Nanobody variants against an actinomycete recombinase domain

A leucine on one of the target's helices lay at the heart of the binding site, surrounded in the starting model by aromatic side chains of the binder. The target was a resolvase/invertase-type recombinase catalytic domain-containing protein from Actinomycetes, and the binder was a nanobody of 117 residues. Structures and outcomes alike were computed rather than measured, with each effect judged by comparing how the predicted interfaces scored.

Target sequence: MRPAMFGYLRLSPSGEESDEDHSTQSELKDYANREGFTLERVFTENAPGSEHAFFSMVEKLKGSDVKNVIVPSLWHFARLPGLQEAMRQHIEREIGARLWIVQGVRG

Starting nanobody: QLQLVESGGGLVQAGGSLRLSCTASGSIRSGGWFRQGPGKEREFVAYIFLGGGGKYYADSVKGRFTISRDNAKNTLYLQMNSLKSEDTAVYYCAAEDESSKTDTLVWGKGTRVTVSS

Residues were numbered sequentially along each chain, without an antibody numbering scheme. The central leucine was the target's L83, and the binder's F44, Y47, F49 and Y56 covered it and parts of the surrounding nonpolar surface, including F55, A86 and M87. The binder's F34 and L105 rested against target L80. Among the polar contacts, binder R29 and D103 hydrogen-bonded to the backbone of a target loop at P48 and G49, respectively. Binder D59 formed a salt bridge with target R93, which also lay close to the like charge of binder K62.

The change D103->G scored about level with the starting design, which remained the current lead. The aspartate had hydrogen-bonded to the backbone of target G49, whereas glycine made no lasting contact. Binder K62 also ceased to sit near target R93. Either the hydrogen bond was worth little, or relief of that repulsion made up for it.

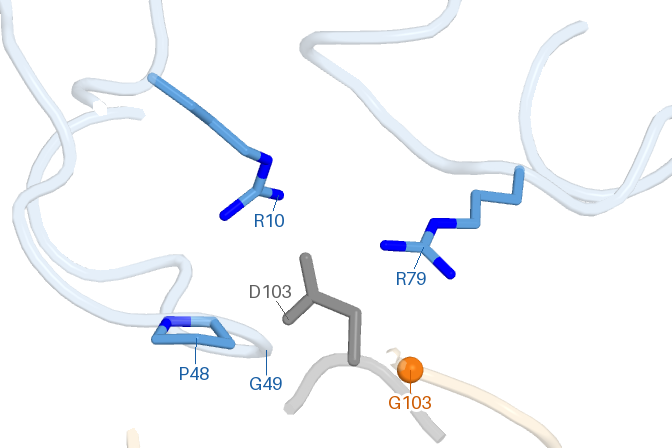
Close-up of D103->G, with the old side chain in gray, the new residue in orange and target R10, P48, G49 and R79 in blue. In every panel, a dashed line is a polar contact in that particular model; a bond that most other predictions lack is treated as absent in the text.

The variant G52->T/G53->D gave a predicted gain and became the current lead. Glycine 52 had made no steady contact, but threonine hydrogen-bonded to target E51 and lay against E51, H52 and F55. Its hydroxyl and methyl groups suited a spot where a carboxylate adjoined aromatic rings. Position 53 went from grazing F55 to having no steady partner. Elsewhere, binder F44 reached target A86, binder F49 left F55, and binder K62 exchanged its approach to R93 for a salt bridge with target E94. The threonine seemed the likelier source of the gain, although the changes were not tested separately.

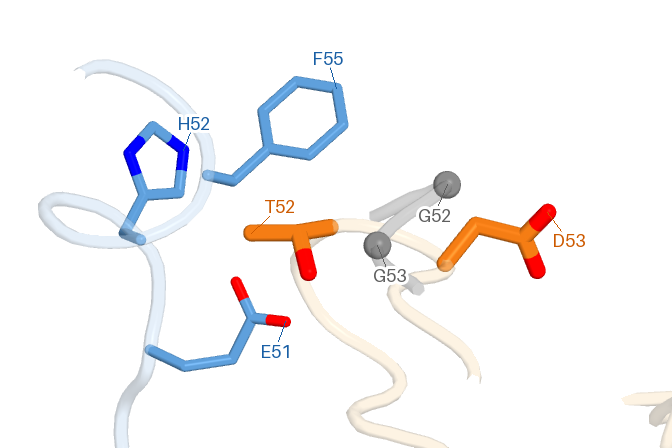
Close-up of G52->T/G53->D beside target E51, H52 and F55.

F49->R was predicted to destabilize the complex severely and was dropped. The phenylalanine had lain against target E51 and L83, and with arginine the binder could not be placed reliably. Arginine might in principle have paired with E51, but putting a flexible, charged chain in place of a ring beside L83 probably cost more than such a pair could return.

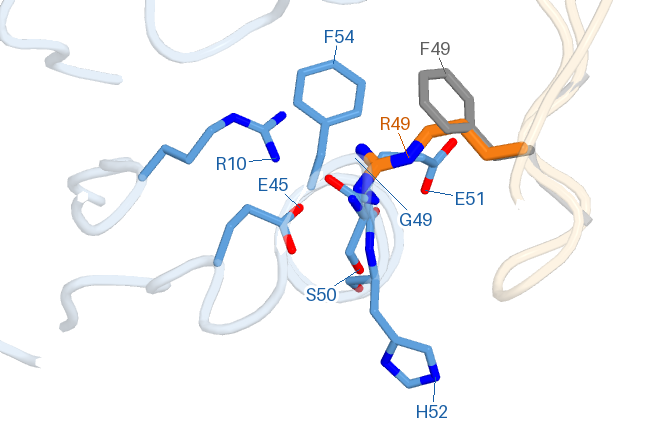
The F49->R variant laid onto the earlier design's pose, with target residues including S50, E51, H52 and F54.

F49->Y left the predicted binding essentially unchanged, and the current lead kept its phenylalanine. Tyrosine touched the same target residues, E51 and L83, while binder R29 lost its packing against target P48. The ring apparently did the same job as before, and the added hydroxyl found no steady hydrogen-bond partner.

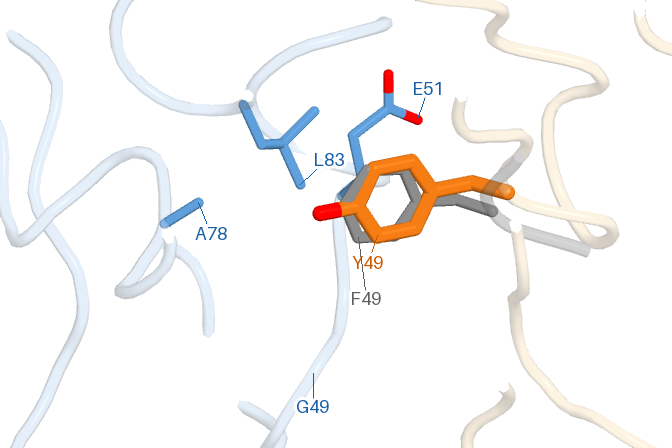
Close-up of F49->Y among target G49, E51, A78 and L83.

With S30->N, the nanobody was predicted to bind more tightly, and the change joined T52 and D53 in the current lead. Serine had made no lasting contact, whereas asparagine hydrogen-bonded to the backbone of target G49. Binder F49 also picked up target M87, and the backbone of binder T52 bonded to target E51. The longer amide side chain probably spanned a gap that serine could not, steadying the binder against the target loop.

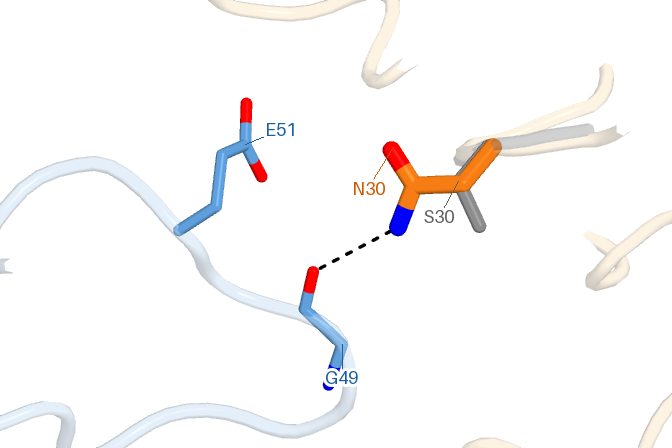
Close-up of S30->N next to target G49 and E51.

N30->D/G54->T scored far below the current lead and was set aside. Aspartate 30 lost the bond to target G49 and brought a negative charge close to target E51. Threonine 54 leaned on target F55, where glycine had made no steady contact. Binder R29 let go of the P48 and G49 loop, binder D103 gained contacts with target P48 and R79, and binder K62 again approached target R93. Repulsion from E51 was a plausible cause, but this pair alone could not assign the loss to either change.

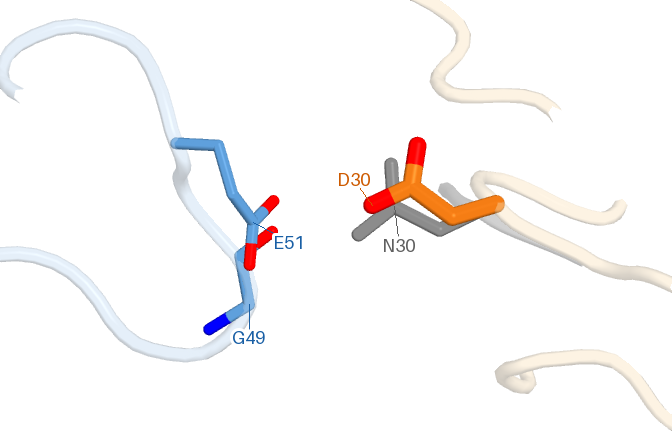
Close-up of the N30->D change with target G49 and E51.

F49->R, tried now with N30 in place, produced a large predicted loss. Phenylalanine had been touching target E51, L83 and M87, and the arginine variant had no dependable binding geometry. The added bond at position 30 evidently could not make up for a charge in this largely nonpolar spot, and F49 stayed.

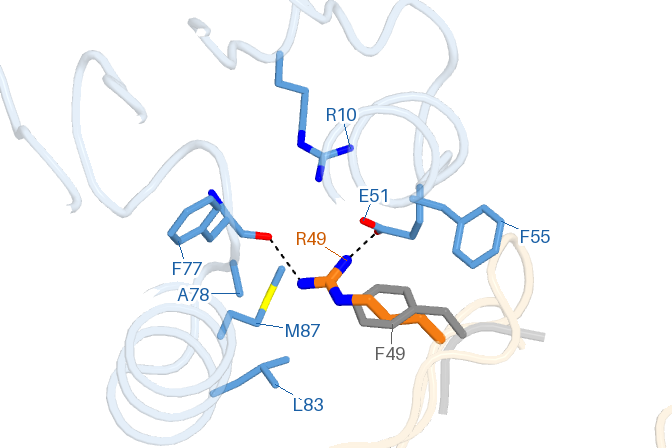
Close-up of F49->R with target residues including E51, F55, L83 and M87.

The Y56->L variant was predicted to bind much more weakly and was not kept. Tyrosine had stretched across target L83, A86, M87 and H90 and hydrogen-bonded to H90, while leucine retained only the packing against M87 and H90. The contacts of binder F49 with M87 and of the T52 backbone with E51 also disappeared, as did the packing of binder R29 against P48. Hydrophobic character alone seemed insufficient here, presumably because leucine lacked the reach and the flat face of the ring.

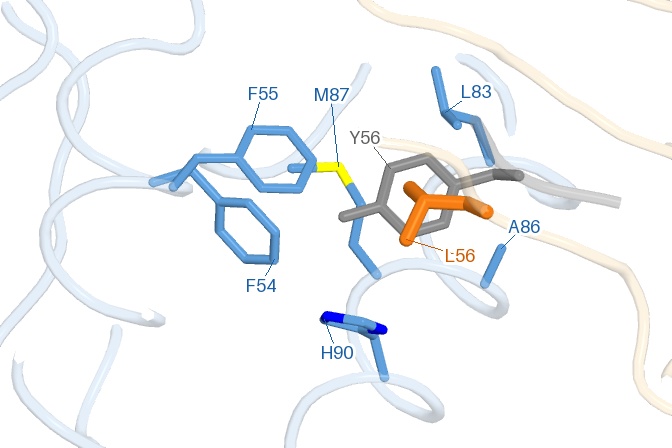
Close-up of Y56->L facing target F54, F55, L83, A86, M87 and H90.

Y47->T/G51->K was predicted to destabilize the complex greatly, so neither change was carried forward. Binder Y47 had helped cover target L83, and binder G51 had only brushed target E51 and H52. The variant yielded no trustworthy pose. Threonine may have left L83 partly uncovered, or lysine may have been too bulky for the space beside the glycine, and the two possibilities could not be separated.

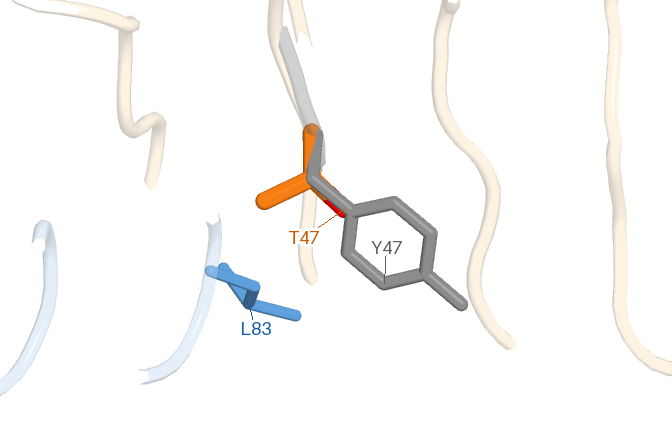
The Y47->T change beside target L83, with the variant laid onto the earlier design's pose.

F49->I scored far below the current lead and was discarded. The ring's contacts with target E51, L83 and M87 gave way to an uncertain placement of the whole binder. Because isoleucine is uncharged and hydrophobic, charge could not be the whole explanation for the losses at this position. A need for a flat aromatic side chain fitted the arginine, isoleucine and tyrosine results together.

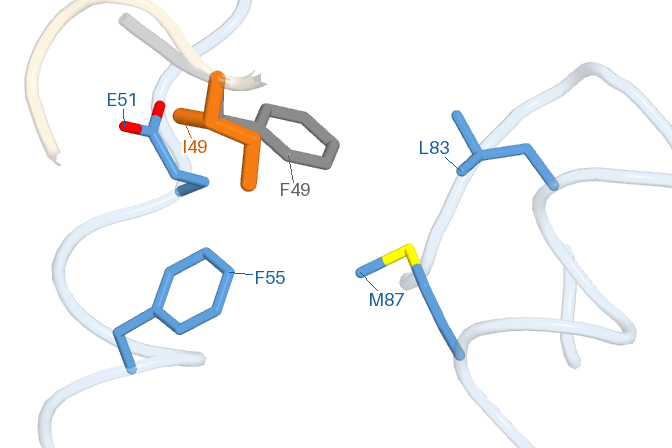
The F49->I variant laid onto the earlier design's pose, near target E51, F55, L83 and M87.

K55->I brought a predicted loss, and the binder kept its lysine. Neither side chain made steady contact with the target, yet binder T52 lost its hydrogen bonds to target E51, and binder R29 no longer packed against target P48. Direct contacts did not explain the result. The branched isoleucine may have altered the shape of the loop carrying T52.

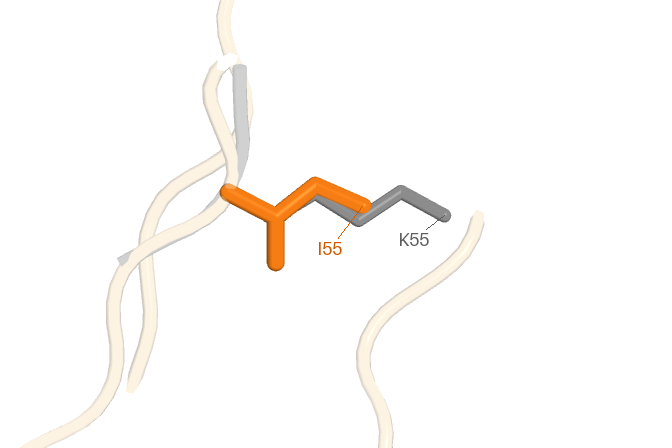
Close-up of K55->I, with no target residue near enough to be drawn.

With F49->Y/Y56->H, the nanobody was predicted to bind far more weakly, and the current lead stood. Tyrosine 49 kept target E51 and L83 and exchanged M87 for S50. Histidine 56 held on to target L83 and M87 and hydrogen-bonded to E51, but no longer reached A86 or H90. The backbone bond from binder T52 to E51 was also lost. Since F49->Y had been neutral earlier, suspicion fell on the smaller ring at position 56, though the pair did not isolate it.

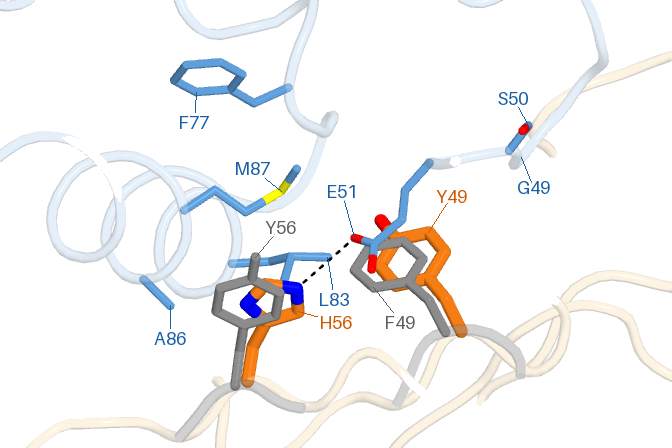
Close-up of F49->Y/Y56->H with target residues including S50, E51, L83, A86 and M87.

N30->D on its own caused a large predicted loss and was rejected. The bond to the backbone of target G49 was again replaced by a like-charge approach to target E51. Binder T52 lost its hydrogen bonds and packing with E51, and a new backbone bond from binder D103 to target R79 did not compensate. This change was therefore enough for a large loss without G54->T. Aspartate has nearly the shape of asparagine, which pointed to its charge and its lack of a side-chain hydrogen-bond donor as the causes.

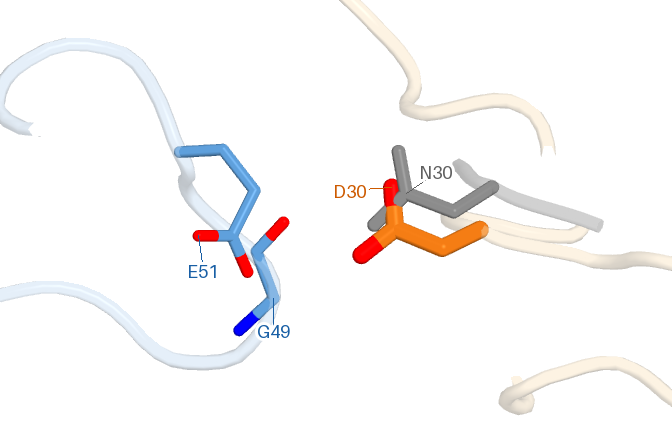
Close-up of N30->D beside target G49 and E51.

F49->Y/Y56->R scored far below the current lead and went no further. The original rings had together covered target E51, L83, A86, M87 and H90, and the variant's pose was too uncertain for contacts to be read. Arginine at position 56 seemed a poor match for that mostly nonpolar helix face, although it was never tried alone.

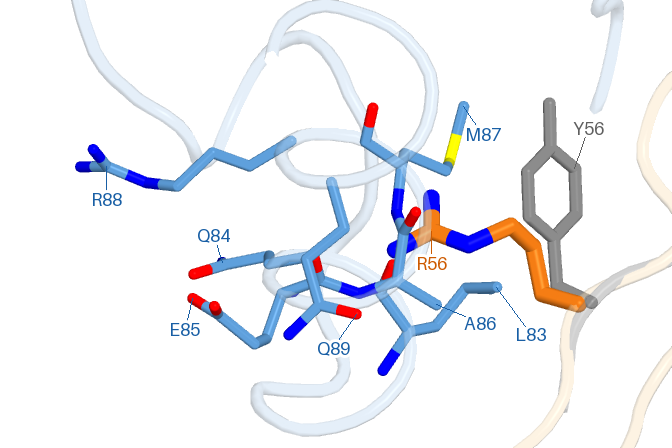
The Y56->R change near target L83 through Q89, with the variant laid onto the earlier design's pose.

Y56->H by itself was predicted to destabilize the complex strongly, and tyrosine was retained. Where Y56 had spanned the target helix from L83 to H90, the histidine variant found no reliable placement. Histidine thus sufficed for a large loss without F49->Y, perhaps because its smaller, more polar ring covered too little of the helix.

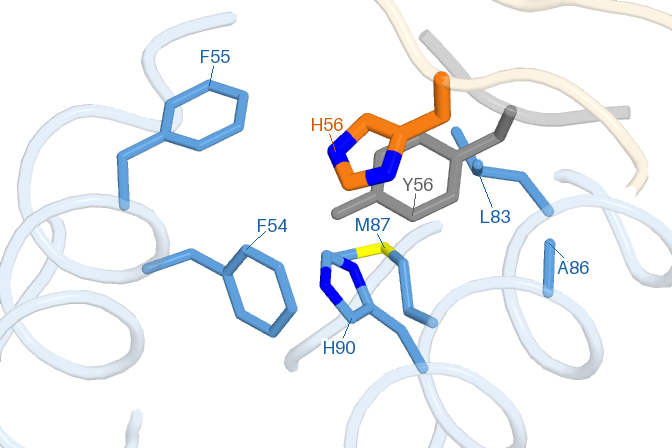
Close-up of Y56->H with target F54, F55, L83, A86, M87 and H90.

Y56->D led to a large predicted loss and left the current lead unchanged. It removed the ring that had covered target L83, A86, M87 and H90, and no credible pose emerged. A short carboxylate offers little packing surface and is costly to take out of water, which probably made it ill suited to this patch.

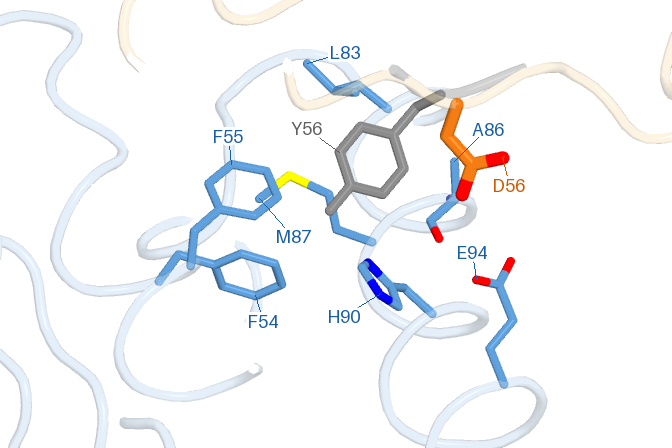
The Y56->D variant laid onto the earlier design's pose, with target residues including L83, A86, M87, H90 and E94.

F49->Y, made alone on the design carrying N30, scored above the current lead and replaced it. Tyrosine stayed against target E51 and L83 but gave up M87. Binder Y56 switched its hydrogen bond from target H90 to E51 and gained packing against target F54, while the backbone bond from binder T52 to E51 was lost. The benefit may have come from this resettling of Y56, since the new hydroxyl showed no steady bond of its own. The same change had been neutral with serine at position 30, suggesting that its value depended on the rest of the interface.

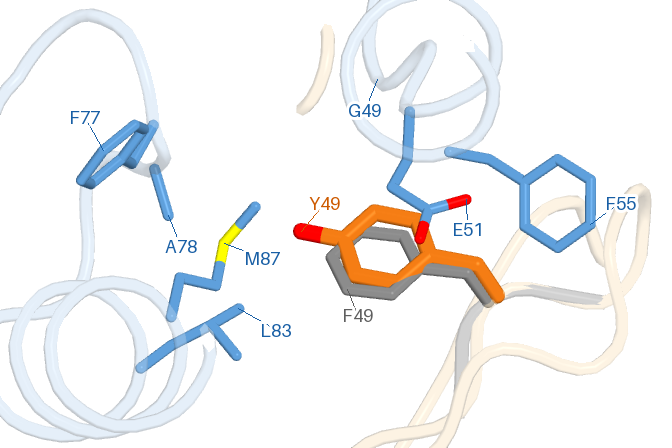
Close-up of F49->Y with target residues including E51, F55, L83 and M87.

That variant was the best overall. It carried S30->N/F49->Y/G52->T/G53->D and scored far above the starting design, with a predicted interface of moderate confidence.

Final nanobody: QLQLVESGGGLVQAGGSLRLSCTASGSIRNGGWFRQGPGKEREFVAYIYLGTDGKYYADSVKGRFTISRDNAKNTLYLQMNSLKSEDTAVYYCAAEDESSKTDTLVWGKGTRVTVSS

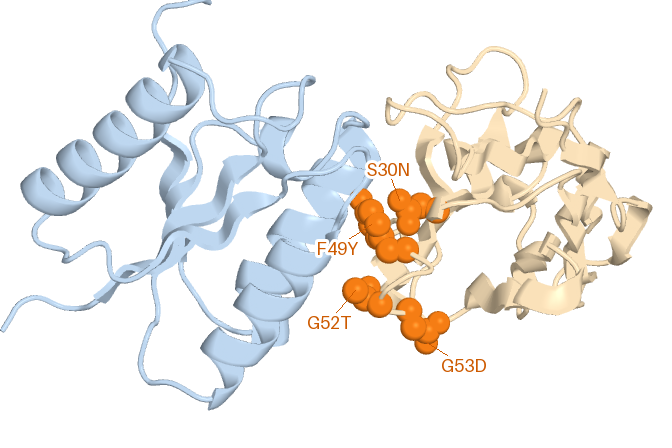
The whole final complex, with the target in pale blue, the binder in pale orange and the side chains that differ from the start as orange spheres.

The predictions favored an aromatic cover over target L83 and its neighbors, carried by binder positions 49 and 56. Position 49 accepted phenylalanine or tyrosine, with tyrosine preferred once N30 was present, and no replacement tried at position 56 came close to tyrosine. Binder F44 and Y47 completed the cover, and F34 and L105 met target L80, although none of these was tested alone. Around target G49 and E51, the favored designs had neutral hydrogen-bond donors: asparagine at 30 and threonine at 52, the latter introduced together with D53. Binder D59, K62 and D103 ended in salt bridges with target R93, E94 and R79, respectively, whose individual worth remained untested.

The predictions argued against a negative charge at binder position 30, arginine or isoleucine at 49, and smaller or charged side chains at 56. They also disfavored the pair Y47->T/G51->K, and isoleucine at 55 even though that position made no steady contact. What they favored was broad aromatic rings on the target's nonpolar patch, with uncharged hydrogen-bond donors beside E51.